User: The target is the bacterial ribosomal protein S18 acetylase RimI: MTEIIPAQTGSDYLLIETLADTIWREHYPSIISIKQINYMLKKFNSASAIENQIKEGFLFFYIIYDNIPVGYLSIKIETDYLFLSKFYVLKDFRGKGIGRYAFNFICELAVKFDLSSISLNVNKYNIDSIRAYEKLGFQKVRAMVTDIGKGFIMDDYEMEKTF

The starting design is an 80-residue minibinder: VKEELEKLYEEALEKVLKSDNPDDFEKILYEVMKKFLEILDEHSDEISDEERIELQYDFMKFIRKLKEIIEEKKEKLEKQ

Predicted structure:
């Protein structure tokens, strides 16, 4: 029913780019400007950006539910923690246990590599995602502001789940 | 936009069904996905955000089906 598949080819990266375009345009207009959405999709979620991040040590996966690609995730395994860089599911497929299934997969990887925690950053105005992460056992650790170029700022919380 | 996409999907499926060379499948997948994105960009002013999302959902279903057919063909080729 739900499958988590490693992204390994150029066509996989284009699939994730398509998922990102769909999901970000569904979710983020209430949080950031359309100009910022377009900038961040190109900078962080295009096929070429994904390929470069893989070269930097990020792992990318796409999520299949009932034979449909419905989401994607990206992680980086650090020395003592797992960084959850991206975790997105299509709006129409939320509330079906897909996020919980994918998160259990992430936790299993963290345990396999003997990592102490999972860390992530989330926009402080992304209230629904913050609540979802709190239900998964994350706690806010600090607020942070990141300059992402072109005059755009990300105003985030760092959240952490410890084992 | 739908007519262009239906033609694109038909052509991609025919190429996969006709090919017995595993090296072709990734190229076909890459080309159909690239062209899908180009068609959407060309028509971005003509389609609503809701239409764009629905076209992308349909495309994702098509890609999953195409990948399944590719995997079935690759398995048969490996056994021979």
């Amino acid at each position: 029913m739900t499958e988590i598949i490693p992204a390994q080819t150029g066509s996989d990266y284009l699939l994730i780019e398509t998922l990102a375009d769909t999901i970000w345009r569904e979710h983020y207009p209430s949080i950031i400007s359309i100009k910022q959405i377009n900038y961040m999709l190109k900078k962080f979620n295009s096929a070429s950006a994904i390929e470069n991040q893989i070269k930097e040590g990020f792992l990318f996966f796409y999520i299949i539910y009932d034979n449909i690609p419905v989401g994607y995730l990206s992680i980086k395994i650090e020395t003592d923690y797992l960084f959850l860089s991206k975790f997105y599911v299509l709006k129409d497929f939320r509330g079906k246990g897909i996020g919980r299934y994918a998160f259990n997969f992430i936790c299993e990887l963290a345990v396999k590599f003997d990592l102490s925690s999972i860390s992530l950053n989330v926009n402080k105005y992304n209230i629904d995602s913050i609540r979802a992460y709190e239900k998964l056992g994350f706690q806010k650790v600090r607020a942070m502001v990141t300059d992402i170029g072109k005059g755009f700022i990300m105003d985030d919380y760092e959240m952490e789940k410890t084992f | 936009v739908k007519e262009e996409l239906e033609k694109l999907y038909e052509e991609a499926l025919e190429k996969v069904l006709k090919s017995d060379n595993p090296d072709d499948f990734e190229k076909i997948l890459y080309e159909v996905m690239k062209k899908f994105l180009e068609i959407l960009d060309e028509h971005s002013d003509e389609i609503s955000d809701e239409e764009r999302i629905e076209l992308q959902y349909d495309f994702m279903k098509f890609i999953r089906k195409l990948k399944e057919i590719i995997e079935e063909k690759k398995e048969k080729l490996e056994k021979q």

Where do they meet?

Model: Binder helices 2 and 3 lie against the target's helical stretch from G10 to E26. Helix 3 also reaches target strand residues Y62, I68 and P69, and the loop from L90 to F93. All structures and binding outcomes here are computed, not measured.

User: With the starting design as the reference, does D49M/R52K/M60F give RimI a stronger partner?

Model: Yes, a far stronger one is predicted. In helix 3, M60 rests against target T18, L19 and P69; the phenylalanine ring keeps these and adds L15, T22 and L90, apparently filling a largely hydrophobic patch better. M49 leans on target R25, whereas D49 has no stable contact, and K52 preserves arginine's salt bridge to target D21. No mutation can be credited separately, and all three enter the reference.

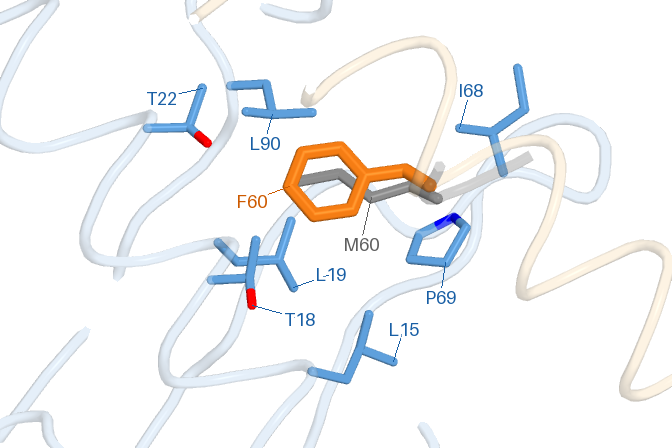
M60F near target L15, T18, L19 and L90, with the old side chain gray, the new one orange and target residues blue. Each close-up shows one of several predicted models, with close polar atoms joined by dashes; only those that persist from model to model count as bonds in the text.

User: Does Y30A/M33Y/Y57R make the binder less effective?

Model: Yes, far less effective in the prediction. In the reference, helix 2 residues Y30 and M33 cover the area around target L14, while Y57 on helix 3 links target E26 to the L90–F93 loop. The mutant cannot be placed reliably, so its contacts cannot show which mutation hurts.

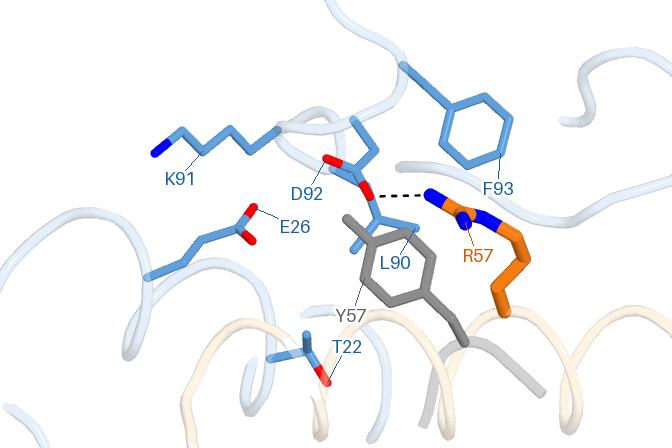
Y57R with target T22, E26, D92 and F93.

User: Is E68Q deleterious to binding?

Model: No, it is predicted to be neutral, and the reference stays. E68 on helix 3 hydrogen-bonds to target N67, which glutamine only grazes, so that bond seems dispensable.

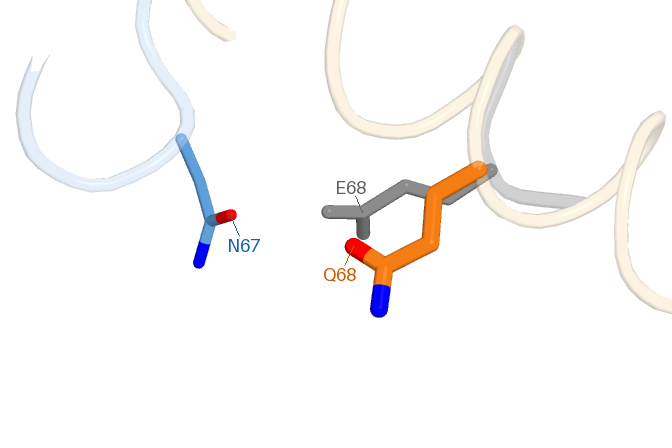
E68Q beside target N67.

User: What does L37K do to the strength of the complex?

Model: It is predicted to strengthen it, and joins the reference. L37 on helix 2 skims target L14, E17 and T18; lysine skims only E17. A positive charge near that glutamate may help, though no salt bridge appears. Elsewhere, binder R64 gains a hydrogen bond to target N67.

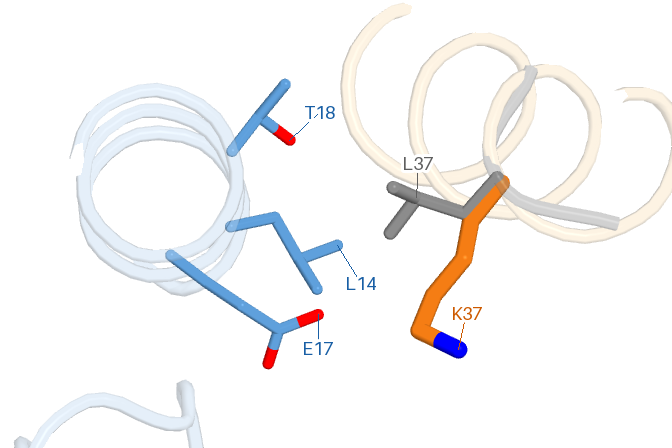
L37K near target L14, E17 and T18.

User: Does E26T/L29M/Y57Q make a stronger partner than the reference?

Model: No, a much weaker one is expected. Binder E26 hydrogen-bonds to target G10 and S11, binder L29 brushes S11, and Y57 hydrogen-bonds to target E26 and the K91 and D92 backbone. Threonine and glutamine may fall short of these partners, but the mutant's placement is too uncertain to tell.

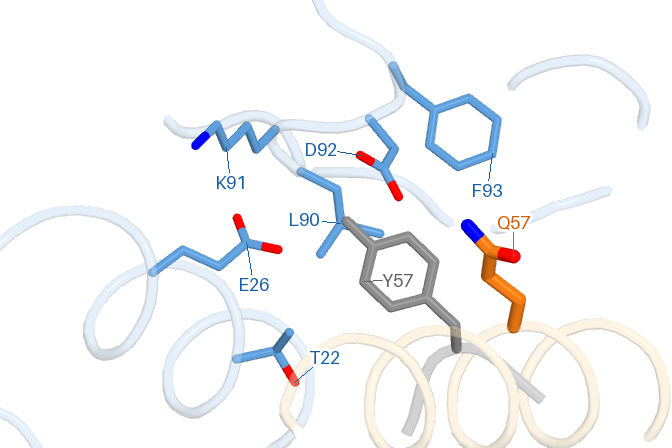
Y57Q with target E26, K91, D92 and F93.

User: Does K52N render the binder less effective?

Model: Yes, predicted binding drops sharply. Short, neutral asparagine loses the salt bridge to target D21, and nearby binder M49 and I53 come away from target R25 and T22. A new bridge from binder K37 to target E17 does not compensate. Positive charge at 52 therefore seems valuable, even with target R25 close by.

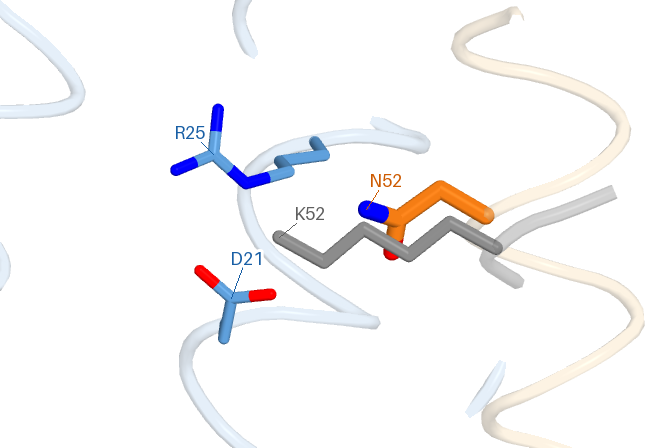
K52N beside target D21 and R25.

User: Is L29I/R64F/E68D deleterious?

Model: Yes, severely so in the prediction. I29 settles against target S11, but D68 loses the hydrogen bond to target N67. F64 meets target L15, I64 and P69 while giving up arginine's salt bridge to E3 and hydrogen bond to N67. Binder Q56 also loses its bond to target D21. Trading these polar links for nonpolar contact may be the cost.

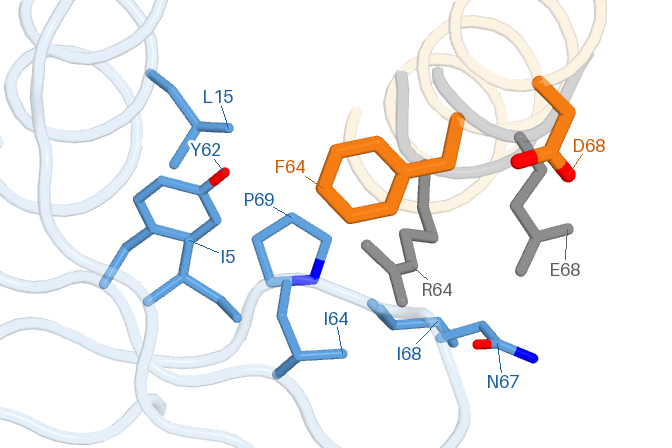
R64F and E68D near target L15, I64, N67 and P69.

User: How does L29F/F60Y/E68D affect the strength of the complex?

Model: It greatly weakens the modelled complex. Y60 loses phenylalanine's contacts with target T18 and T22, perhaps because its hydroxyl fits the patch poorly. F29 rests on target S11, but binder E26 loses its bonds to the target backbone there, and D68 again leaves target N67. Any of these could contribute.

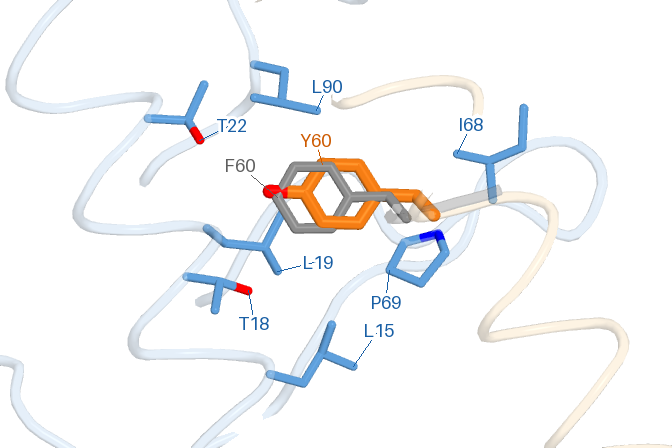
F60Y among target L15, T18, L19, T22 and P69.

User: Does Y57W give RimI a stronger partner?

Model: No, a far weaker one is predicted, with no dependable binding arrangement. Tyrosine fits among target T22, E26, L90, D92 and F93 while making hydrogen bonds. Tryptophan is bulkier and lacks the hydroxyl, so being aromatic is apparently not enough.

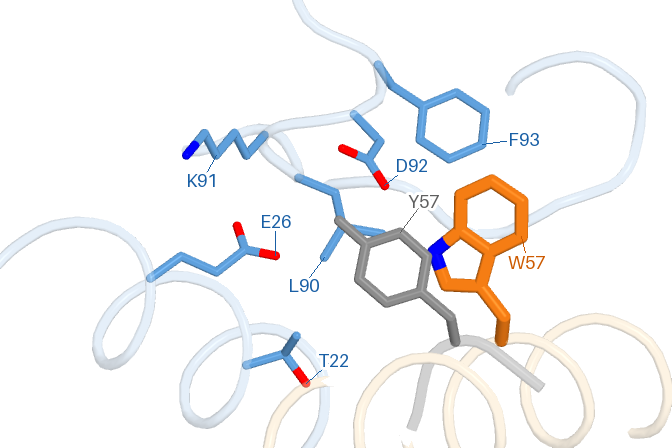
Y57W with target T22, E26, L90 and F93.

User: Is the binder less effective with K34I/K52I/F60R?

Model: Yes, computed binding is much poorer. The mutations replace the lysine lying on target L14, remove the charge paired with target D21, and put a charge where F60 meets target leucines. The latter two look costly, but that is inference, since the mutant has no trustworthy position on the target.

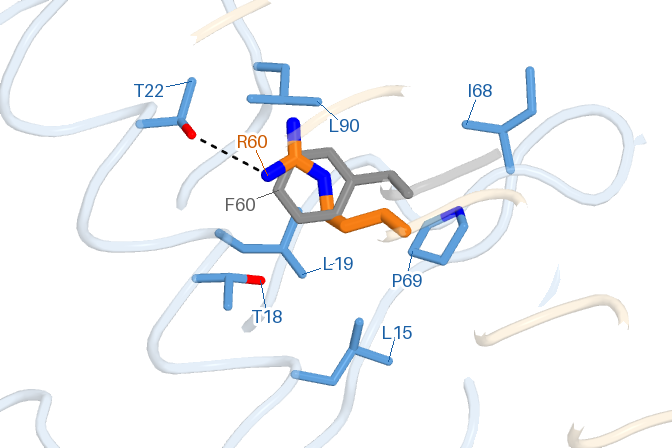
F60R with target L15, L19, P69 and L90.

User: Does L29A/K34R/Y57M harm binding?

Model: Yes, the predicted harm is large. Of tyrosine's target partners, M57 keeps only F93, with no hydrogen bonds. R34 loosens the contact with target L14, and A29, like leucine, hardly reaches target S11. Losing tyrosine is a plausible cause, though it is not isolated here.

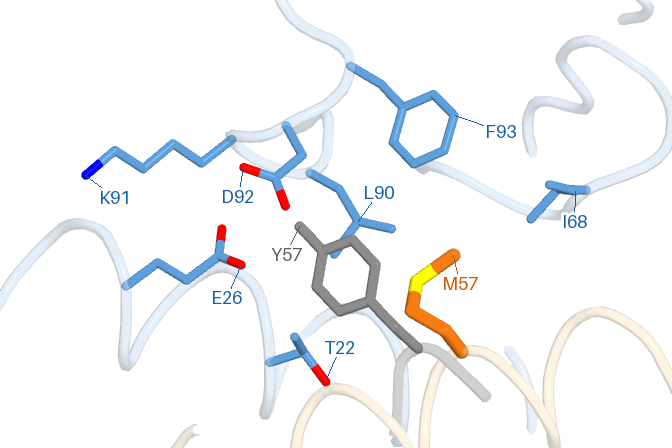
Y57M near target E26, L90, D92 and F93.

User: What does M33L do to the complex?

Model: It strengthens predicted binding and is carried into the reference. Both side chains sit against target S11, L14 and L15. Binder F36 and I63 gain contacts with target T18 and P69, while others disappear, including binder R64's salt bridge to target E3. The less flexible leucine may seat helix 2 better, but the contacts give no clear explanation.

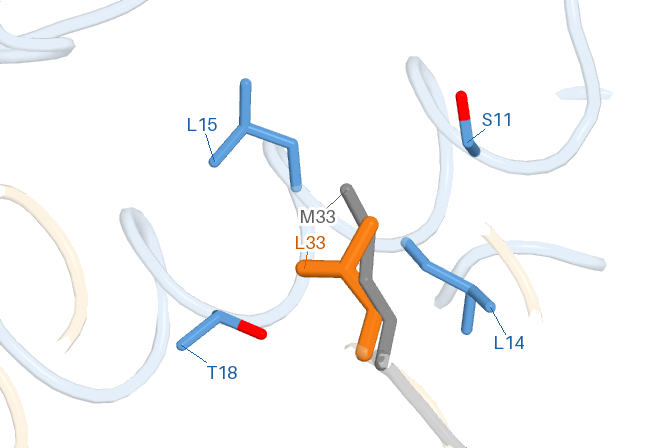
M33L beside target S11, L14, L15 and T18.

User: Does K61R/R64G/L77I make a stronger partner than this reference?

Model: Yes, a stronger one is predicted, and it becomes the reference. R61 lies against target I68, which lysine only brushes. Glycine gives up most of R64's contact around target N67 and I68, yet binder K67 gains a salt bridge to target D12 and a hydrogen bond to Y62. Binder position 77 has no lasting contact either way. Less bulk at 64 may let helix 3 settle, though the effects cannot be separated.

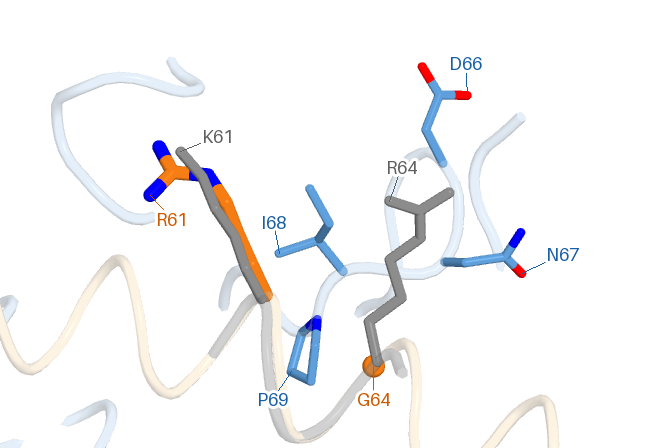
R64G and K61R near target N67, I68 and P69.

User: Does Y57K/R61W/G64L leave the binder less effective?

Model: Yes, by a wide predicted margin. K57 forms a salt bridge to target D92 but loses tyrosine's hydrogen bonds and its contacts with target T22, E26 and L90. W61 leaves target I68, while L64 adds contact with target I64, N67 and P69. The gains apparently cannot cover the losses.

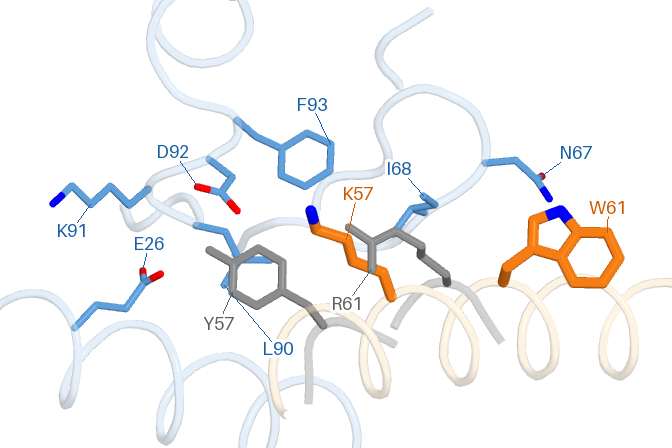
Y57K and R61W with target E26, N67, I68, D92 and F93.

User: Is L33Y/M49Y/R61K deleterious?

Model: Yes, it is predicted to weaken binding. Each position keeps its target partners: S11, L14 and L15 for 33, R25 for 49, and I68 for 61. Y49 even adds a hydrogen bond to the R25 backbone, so the contacts do not explain the decline.

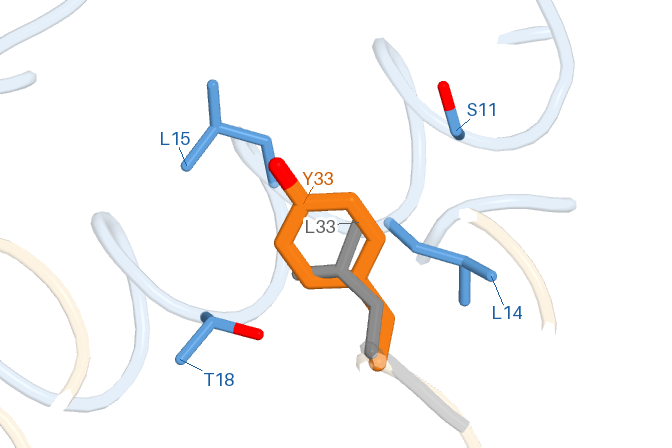
L33Y beside target S11, L14, L15 and T18.

User: Which design is best overall?

Model: The one carrying M33L/L37K/D49M/R52K/M60F/K61R/R64G/L77I, predicted to bind far better than the start: VKEELEKLYEEALEKVLKSDNPDDFEKILYEVLKKFKEILDEHSDEISMEEKIELQYDFFRFIGKLKEIIEEKKEKIEKQ

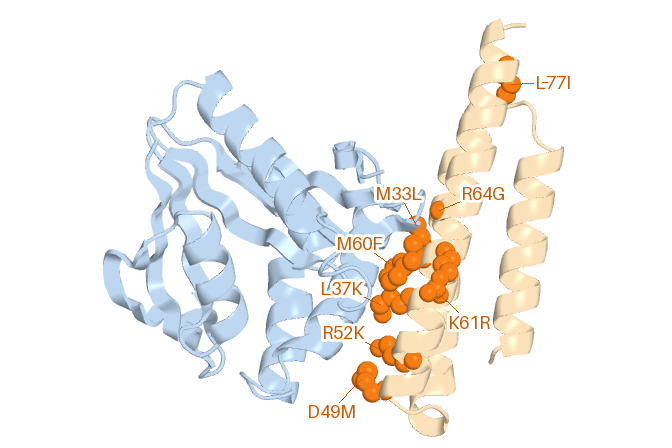
The final complex, with the target pale blue, the binder pale orange and side chains that differ from the start as orange spheres.

User: What does RimI want from a binder?

Model: On binder helix 3, the predictions favor tyrosine at 57, bonding to target E26 and the K91–D92 backbone, and a positive side chain at 52 facing target D21. They also favor phenylalanine at 60 against target L15, L19 and L90, along with binder M49, R61 and G64, although these come from combined mutations. Binder Q56 and K67 add polar links.

On helix 2, they favor leucine at 33 against target L14 and L15, and lysine at 37 near target E17, while binder E26 bonds to the start of the target helix.

They argue against replacing Y57 or removing the charge at 52 and, less conclusively, against a hydroxyl or charge at 60 and bulky hydrophobic side chains at 64.